Interviewer: The target is 3-isopropylmalate dehydratase, with this sequence: MPVREIRGRAIPLPGNDIDTDRIIPGRFLRCVTFEGLEKHVFEDDRQQYEDHPFNQERYRGASILVVERNFGCGSSREHAPQALFRWGIRAIVGISFGEIFFSNCTAIGIPCLTLDESDAYWLLETVSHHPDEELSIDLETVTIRMGERTLRATMPEGARQQFLQGTWDSTQTLLEAGEAIDRLARRLPYIAGF

The starting nanobody is: EVQLVESGGGVVQPGGSLRLSCAASGFTFMYNGGSWVRQAPGKGPEWVSSIRIVKKYIMYADSVKGRFTISRDNSKNTLYLQMNSLRPEDTALYYCAKDLGRDAPYDRSSQGTLVTVSS

A model of the two together, with the target as the first chain:
Amino acid sequence: MPVREIRGRAIPLPGNDIDTDRIIPGRFLRCVTFEGLEKHVFEDDRQQYEDHPFNQERYRGASILVVERNFGCGSSREHAPQALFRWGIRAIVGISFGEIFFSNCTAIGIPCLTLDESDAYWLLETVSHHPDEELSIDLETVTIRMGERTLRATMPEGARQQFLQGTWDSTQTLLEAGEAIDRLARRLPYIAGF
Amino acid sequence: EVQLVESGGGVVQPGGSLRLSCAASGFTFMYNGGSWVRQAPGKGPEWVSSIRIVKKYIMYADSVKGRFTISRDNSKNTLYLQMNSLRPEDTALYYCAKDLGRDAPYDRSSQGTLVTVSS
């Protein structure tokens, strides 16, 4: 599924070095499936802080997560991007990301975009004061628009092309390949008839 | 329930220093930012300083810039105001609040801490 543009309200999460255990506590990684994982996103932080952004009504329904440095550092488990996706997050914007977390986000269709420090701080503050304002992320130009302000972001070209071409979705790619293989097998009497 | 407890006020001579503290419960400065507001006798509230959800993003009223320093300790959920080079016109009841921006109306929901600057 190609991804060219993401529109949505944003939820700001300040702090550097928010690791994958904070995103989804390790005790929830023993599940056989990802079903229900969204209930536990940031669970320990949300229990400690009643006014954690993910508990605040004003951010309900936001689909763009705004963060600072080294978001998703720590262990290499895909449970953290999955928990965020199932919560409703469709893009993440920040100063920097854990390398493996970034790759796992790409693999499930969550673009991660990098802003320089001043732009990231501006965005965090602006979203916190204007939670109803929608952001528009354009992956062709790698820009983020909020009202009349446009921010220039960056992302690795390989990941950008995977989103624009829809090749990030390995499950869909395998299904399409399987259909092609089945069509070919029916045309080859040696394989199909013998 | 939100509870804000200010401390550190007192009587000090001009040119002196004080450090104010504001401990919060039921409310988190890390996720909402924080502000210091003061109210001199017979006057309305005056915004003094804010520290936003981004800890480095700080603003001061022109009247205190260069003399006052706001900070916060997220682990203690405590907001601070270091006041140096105090002047008689800084005499006021100081209180903290959730950051609403410099132009917002700040109603007091706590006792505050009194700062008196006099010879």

Designer: Every structure and outcome here is computed by a model, and none comes from a binding measurement.

Interviewer: Numbering each chain sequentially, the first round is Y31->F, in the nanobody's CDR1 loop. What happens?

Designer: It is predicted to be neutral, so Y31 stays. Both rings rest against target residues P14, Y49, H52 and P53. Phenylalanine lacks only the hydroxyl, which suggests that the ring does the work.

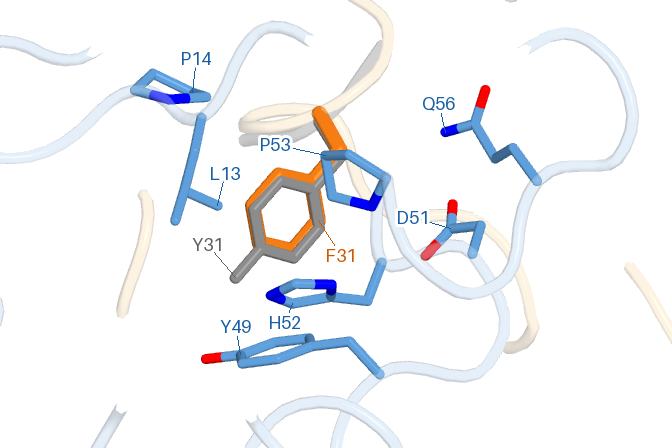
Binder Y31->F near target P14, Y49, H52 and P53, with the old side chain gray, the new one orange and target residues blue. These views use one predicted model apiece and draw its polar contacts as dashes; the description keeps to bonds found in a majority of the models.

Interviewer: What about Y31->A?

Designer: That is computed to be strongly unfavorable, and the starting design stands. The model gives no reliable placement for this nanobody, so there are no new contacts to compare. A methyl group probably cannot cover the patch that either ring fills.

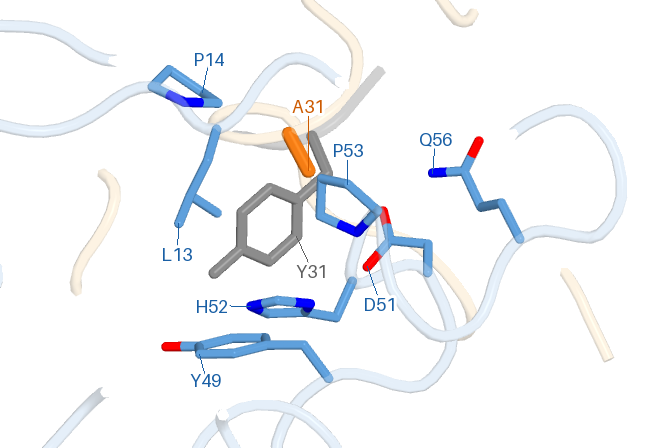
Binder Y31->A, with target P14, Y49, H52 and P53.

Interviewer: In CDR2, how does I53->V fare?

Designer: It is expected to reduce affinity, so I53 is kept. Isoleucine touches the target's P12, P14 and S128. Of these, valine reaches only P14, though its backbone still hydrogen-bonds to target E125. Binder Y57 gains contact with target Y121, but that apparently does not make up for the shorter side chain.

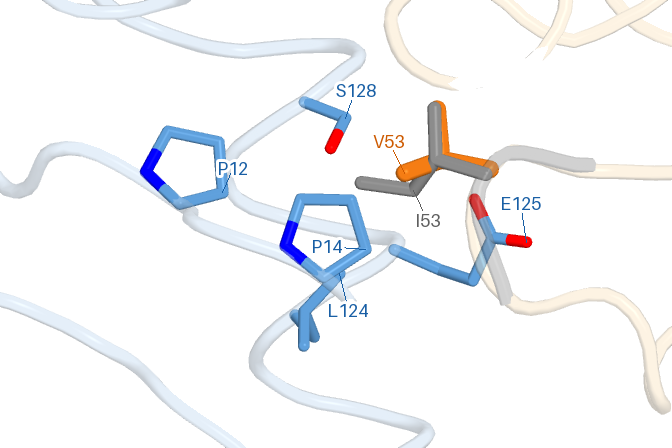
Binder I53->V, with target P12, P14, E125 and S128.

Interviewer: And I53->A?

Designer: By the model, that design is far less likely to bind, and it is set aside. Its bound arrangement is too uncertain to describe. Taken with valine, it suggests that trimming this side chain progressively removes important nonpolar packing against the target's prolines.

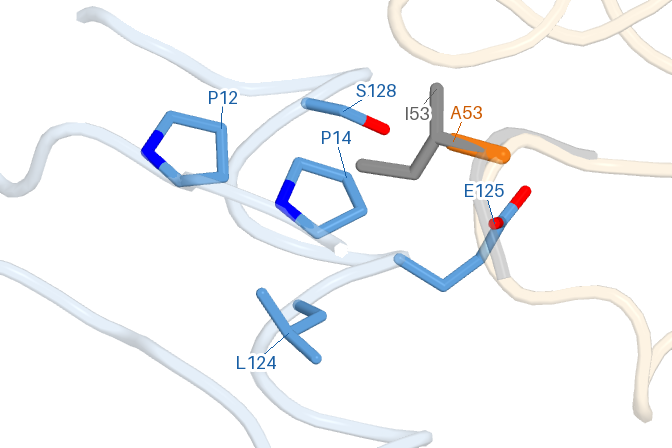
Binder I53->A, with target P12, P14, E125 and S128.

Interviewer: Next door, what does R52->N do?

Designer: It is predicted to be beneficial and gives the best design so far. Arginine lies against target E125 and H129 and hydrogen-bonds to H129. Asparagine still touches E125 and hydrogen-bonds to both S128 and H129, on the same target helix.

Elsewhere, the backbone of binder Y31 gains a hydrogen bond to target Q56, binder N32 gains one to target R58, and binder D99 meets target H129. Binder I53 loses its backbone bond to target E125. The shorter residue may let the loops settle more comfortably.

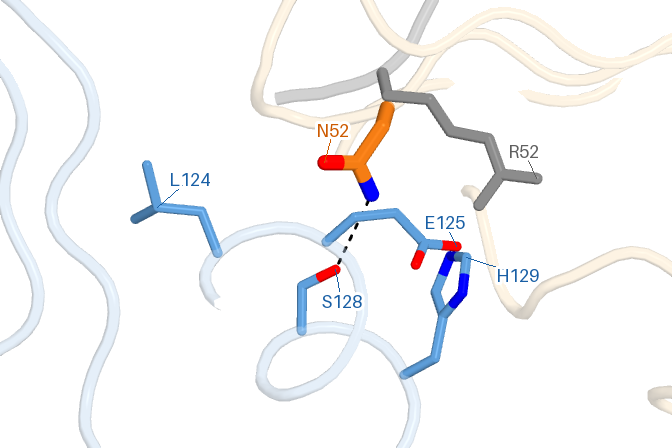
Binder R52->N, with target E125, S128 and H129.

Interviewer: With N52 in place, what follows from T28->R in CDR1?

Designer: The mutation is computed to be unfavorable and is dropped. Both residues touch target Y49 and D51 and bond to D51 through the backbone. Threonine's side-chain hydrogen bond to D51 disappears, however, as does the contact between binder M30 and target Y49. Arginine forms no salt bridge in return, so a short hydroxyl group seems to suit this aspartate better than a long, charged chain.

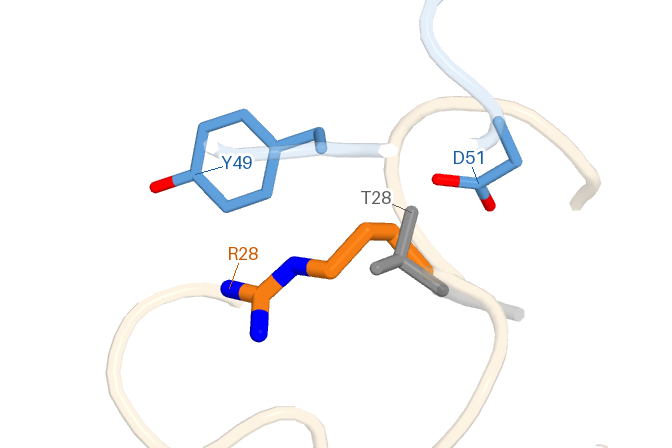
Binder T28->R, with target Y49 and D51.

Interviewer: Moving to CDR3, how about G101->H?

Designer: Affinity is expected to fall, so glycine remains. Its backbone hydrogen bond to target H129 gives way to histidine packing against that residue, and binder Y31 loses its backbone bond to target Q56. The added packing appears to be a poor trade.

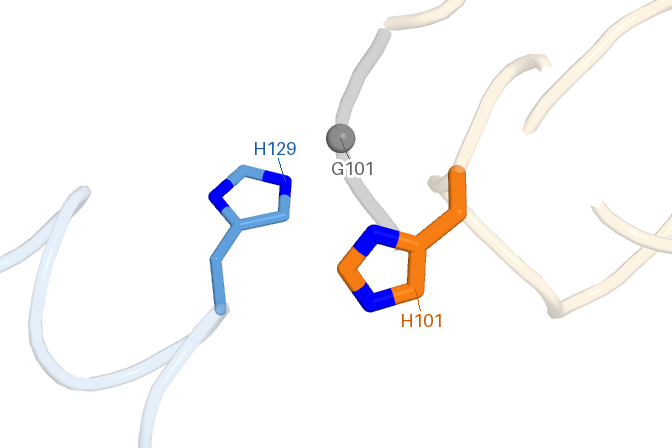
Binder G101->H, with target H129.

Interviewer: And G101->I?

Designer: This is also predicted to be deleterious and is not kept. Isoleucine likewise touches target H129 without the backbone bond, and this time binder N32 loses its hydrogen bond to target R58. Since two quite different side chains cost the same bond to H129, glycine may allow a backbone shape or close approach that they hinder.

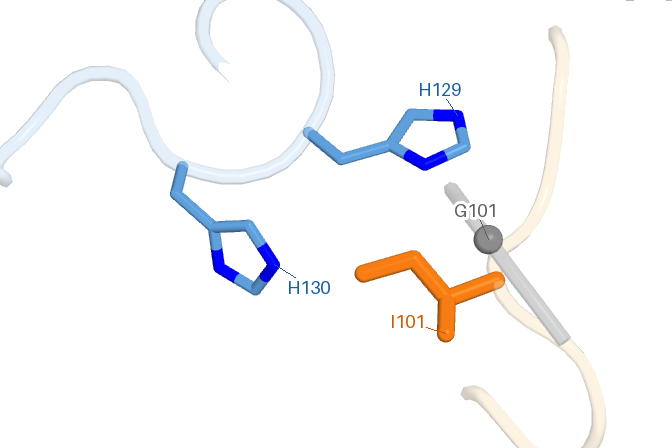
Binder G101->I, with target H129 and H130.

Interviewer: In the same loop, what is the result of D99->Y?

Designer: The model makes it less likely to bind, and D99 stays. Aspartate both touches and hydrogen-bonds to target H129, whereas tyrosine only touches it. Binder I53 gains target L124, but binder T28 and Y31 stop packing against target D51, and Y31 loses its backbone bond to target Q56. The bulky ring may shift the nanobody as well as removing a polar contact.

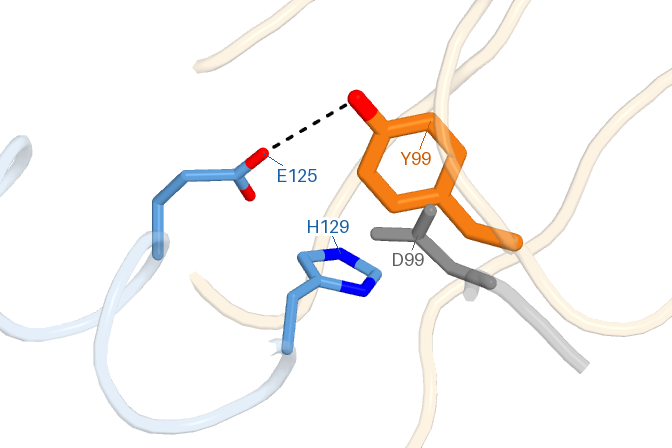
Binder D99->Y, with target E125 and H129.

Interviewer: Back in CDR2, what does N52->G bring?

Designer: It is expected to enhance affinity, making this the best design so far. Glycine only grazes target E125 and gives up the hydrogen bonds to S128 and H129. The bond from binder Y31 to target Q56 also goes.

In exchange, binder I53 reaches target L124, and the backbones of binder I53 and V54 both gain hydrogen bonds to target E125. The progression from arginine to asparagine to glycine suggests that leaving room for the neighbors matters more here than side-chain bonds.

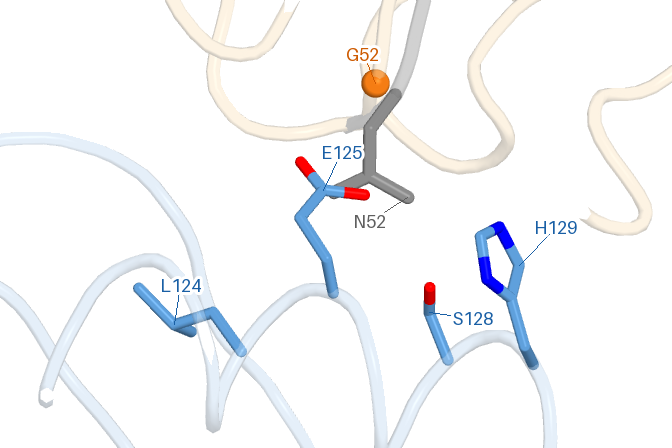
Binder N52->G, with target L124, E125, S128 and H129.

Interviewer: Building on G52, how does Y57->V do, further along CDR2?

Designer: It is computed to be favorable and is carried forward in the best design so far. Both side chains sit against target Y121 and E125, so the contacts do not explain the gain. Perhaps compact, branched valine fits this helix face more easily than a large ring.

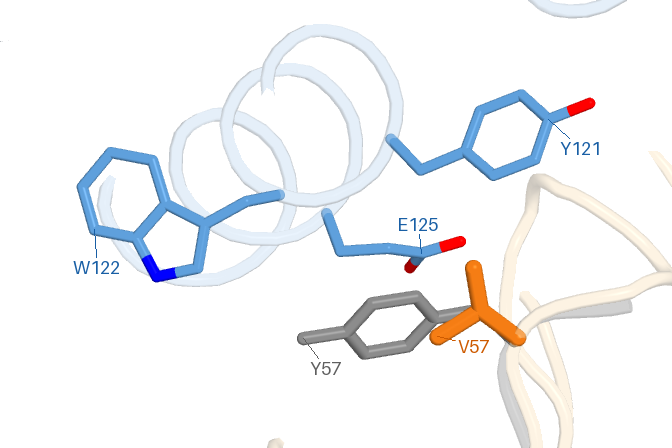
Binder Y57->V, with target Y121, W122 and E125.

Interviewer: From that design, what happens with I53->R?

Designer: It is predicted to be deleterious, so isoleucine is retained. Arginine forms a salt bridge with target E125, and binder K56 gains one with target E117. But arginine loses target P12 and L124 and brings its positive charge close to target R58. Lost nonpolar packing and charge repulsion plausibly outweigh the new ion pairs.

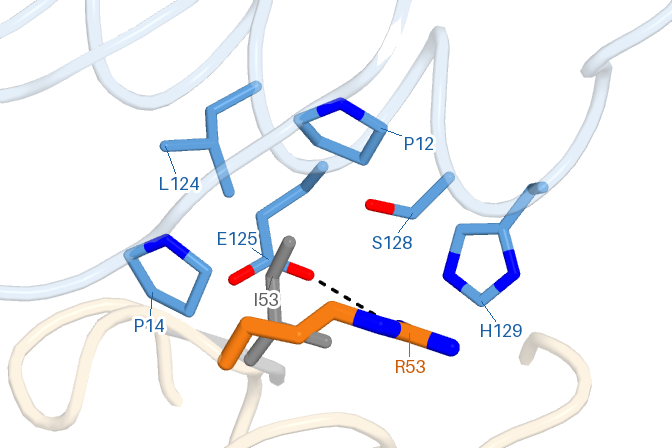
Binder I53->R, with target P12, P14, L124 and E125.

Interviewer: And the round with I53->Y?

Designer: That mutation is expected to reduce affinity sharply and is discarded. Tyrosine keeps target P12, P14 and S128 and the backbone bond to E125. It adds a hydrogen bond to the backbone of P12 but loses L124. These changes hardly explain so large a drop. With smaller and larger replacements all faring worse, the site seems to select for isoleucine's shape.

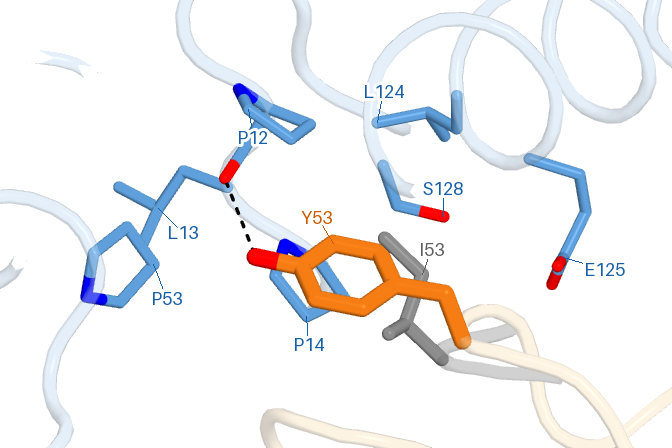
Binder I53->Y, with target P12, P14, L124 and S128.

Interviewer: What about V57->K?

Designer: Binding is less likely, by the model, and V57 stays. Lysine touches the same target residues, Y121 and E125, without forming a salt bridge. Binder N32 gains a hydrogen bond to target Q56, and binder V54 gains packing with target E125. Meanwhile binder T28 loses packing with target D51, and binder K98 comes near the similarly charged target R58. Like tyrosine, lysine may simply be longer than this spot prefers.

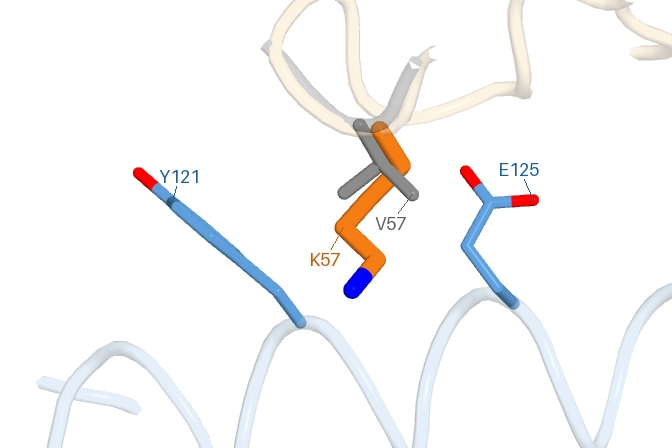
Binder V57->K, with target Y121 and E125.

Interviewer: How does Y31->F behave with G52 and V57 present?

Designer: It is again predicted to be neutral, and tyrosine remains. Either ring contacts target P14, Y49, D51, H52 and P53, so the hydroxyl looks dispensable in this setting too.

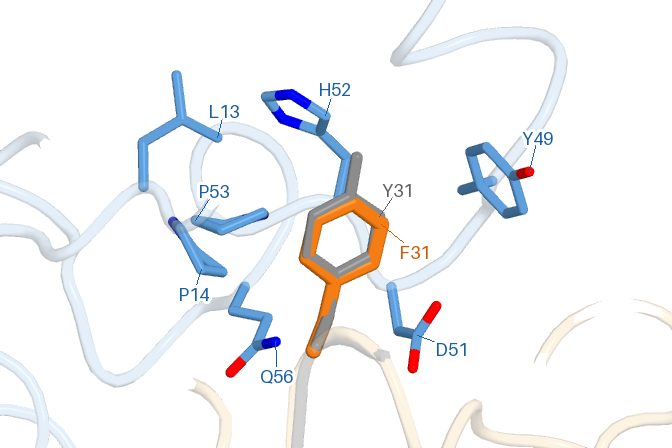
Binder Y31->F, with target P14, Y49, D51, H52 and P53.

Interviewer: Which design is best overall?

Designer: The one carrying R52->G and Y57->V, which the model rates far more likely to bind than the start, with a confidently predicted interface. Its sequence is: EVQLVESGGGVVQPGGSLRLSCAASGFTFMYNGGSWVRQAPGKGPEWVSSIGIVKKVIMYADSVKGRFTISRDNSKNTLYLQMNSLRPEDTALYYCAKDLGRDAPYDRSSQGTLVTVSS

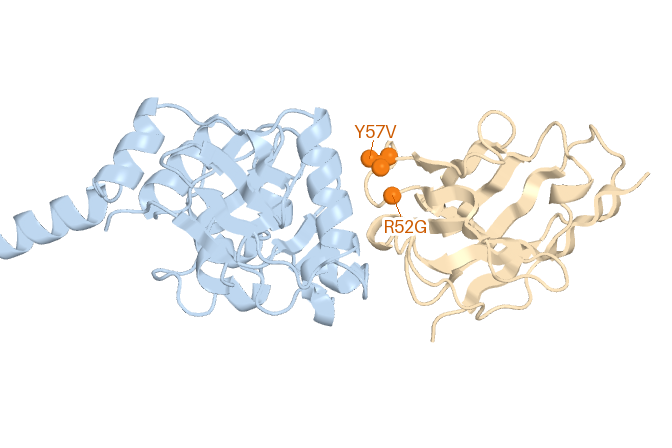
The final complex, with the target pale blue, the binder pale orange and the mutated positions, R52->G and Y57->V, as orange spheres.

Interviewer: So what does this target want from a binder?

Designer: The predictions favor two nonpolar anchors. One is an aromatic ring at binder position 31, tyrosine or phenylalanine, against target P14, Y49, H52 and P53. The other is isoleucine at 53, spanning target P12, P14, L124 and S128. Around that isoleucine, they favor glycine at 52, apparently letting the CDR2 backbone bond to target E125, and valine at 57 against target Y121.

For polar contacts, they favor threonine at 28 facing target D51 and aspartate at 99 facing target H129, with glycine kept at 101. Binder M30, N32, V54 and K56 also contact the target, but no mutation tests them.

They disfavor shrinking either anchor, putting arginine or tyrosine at 53, and placing long or bulky side chains at 28, 52, 57, 99 or 101. On this surface, close fit appears to count for more than an extra side-chain hydrogen bond or salt bridge.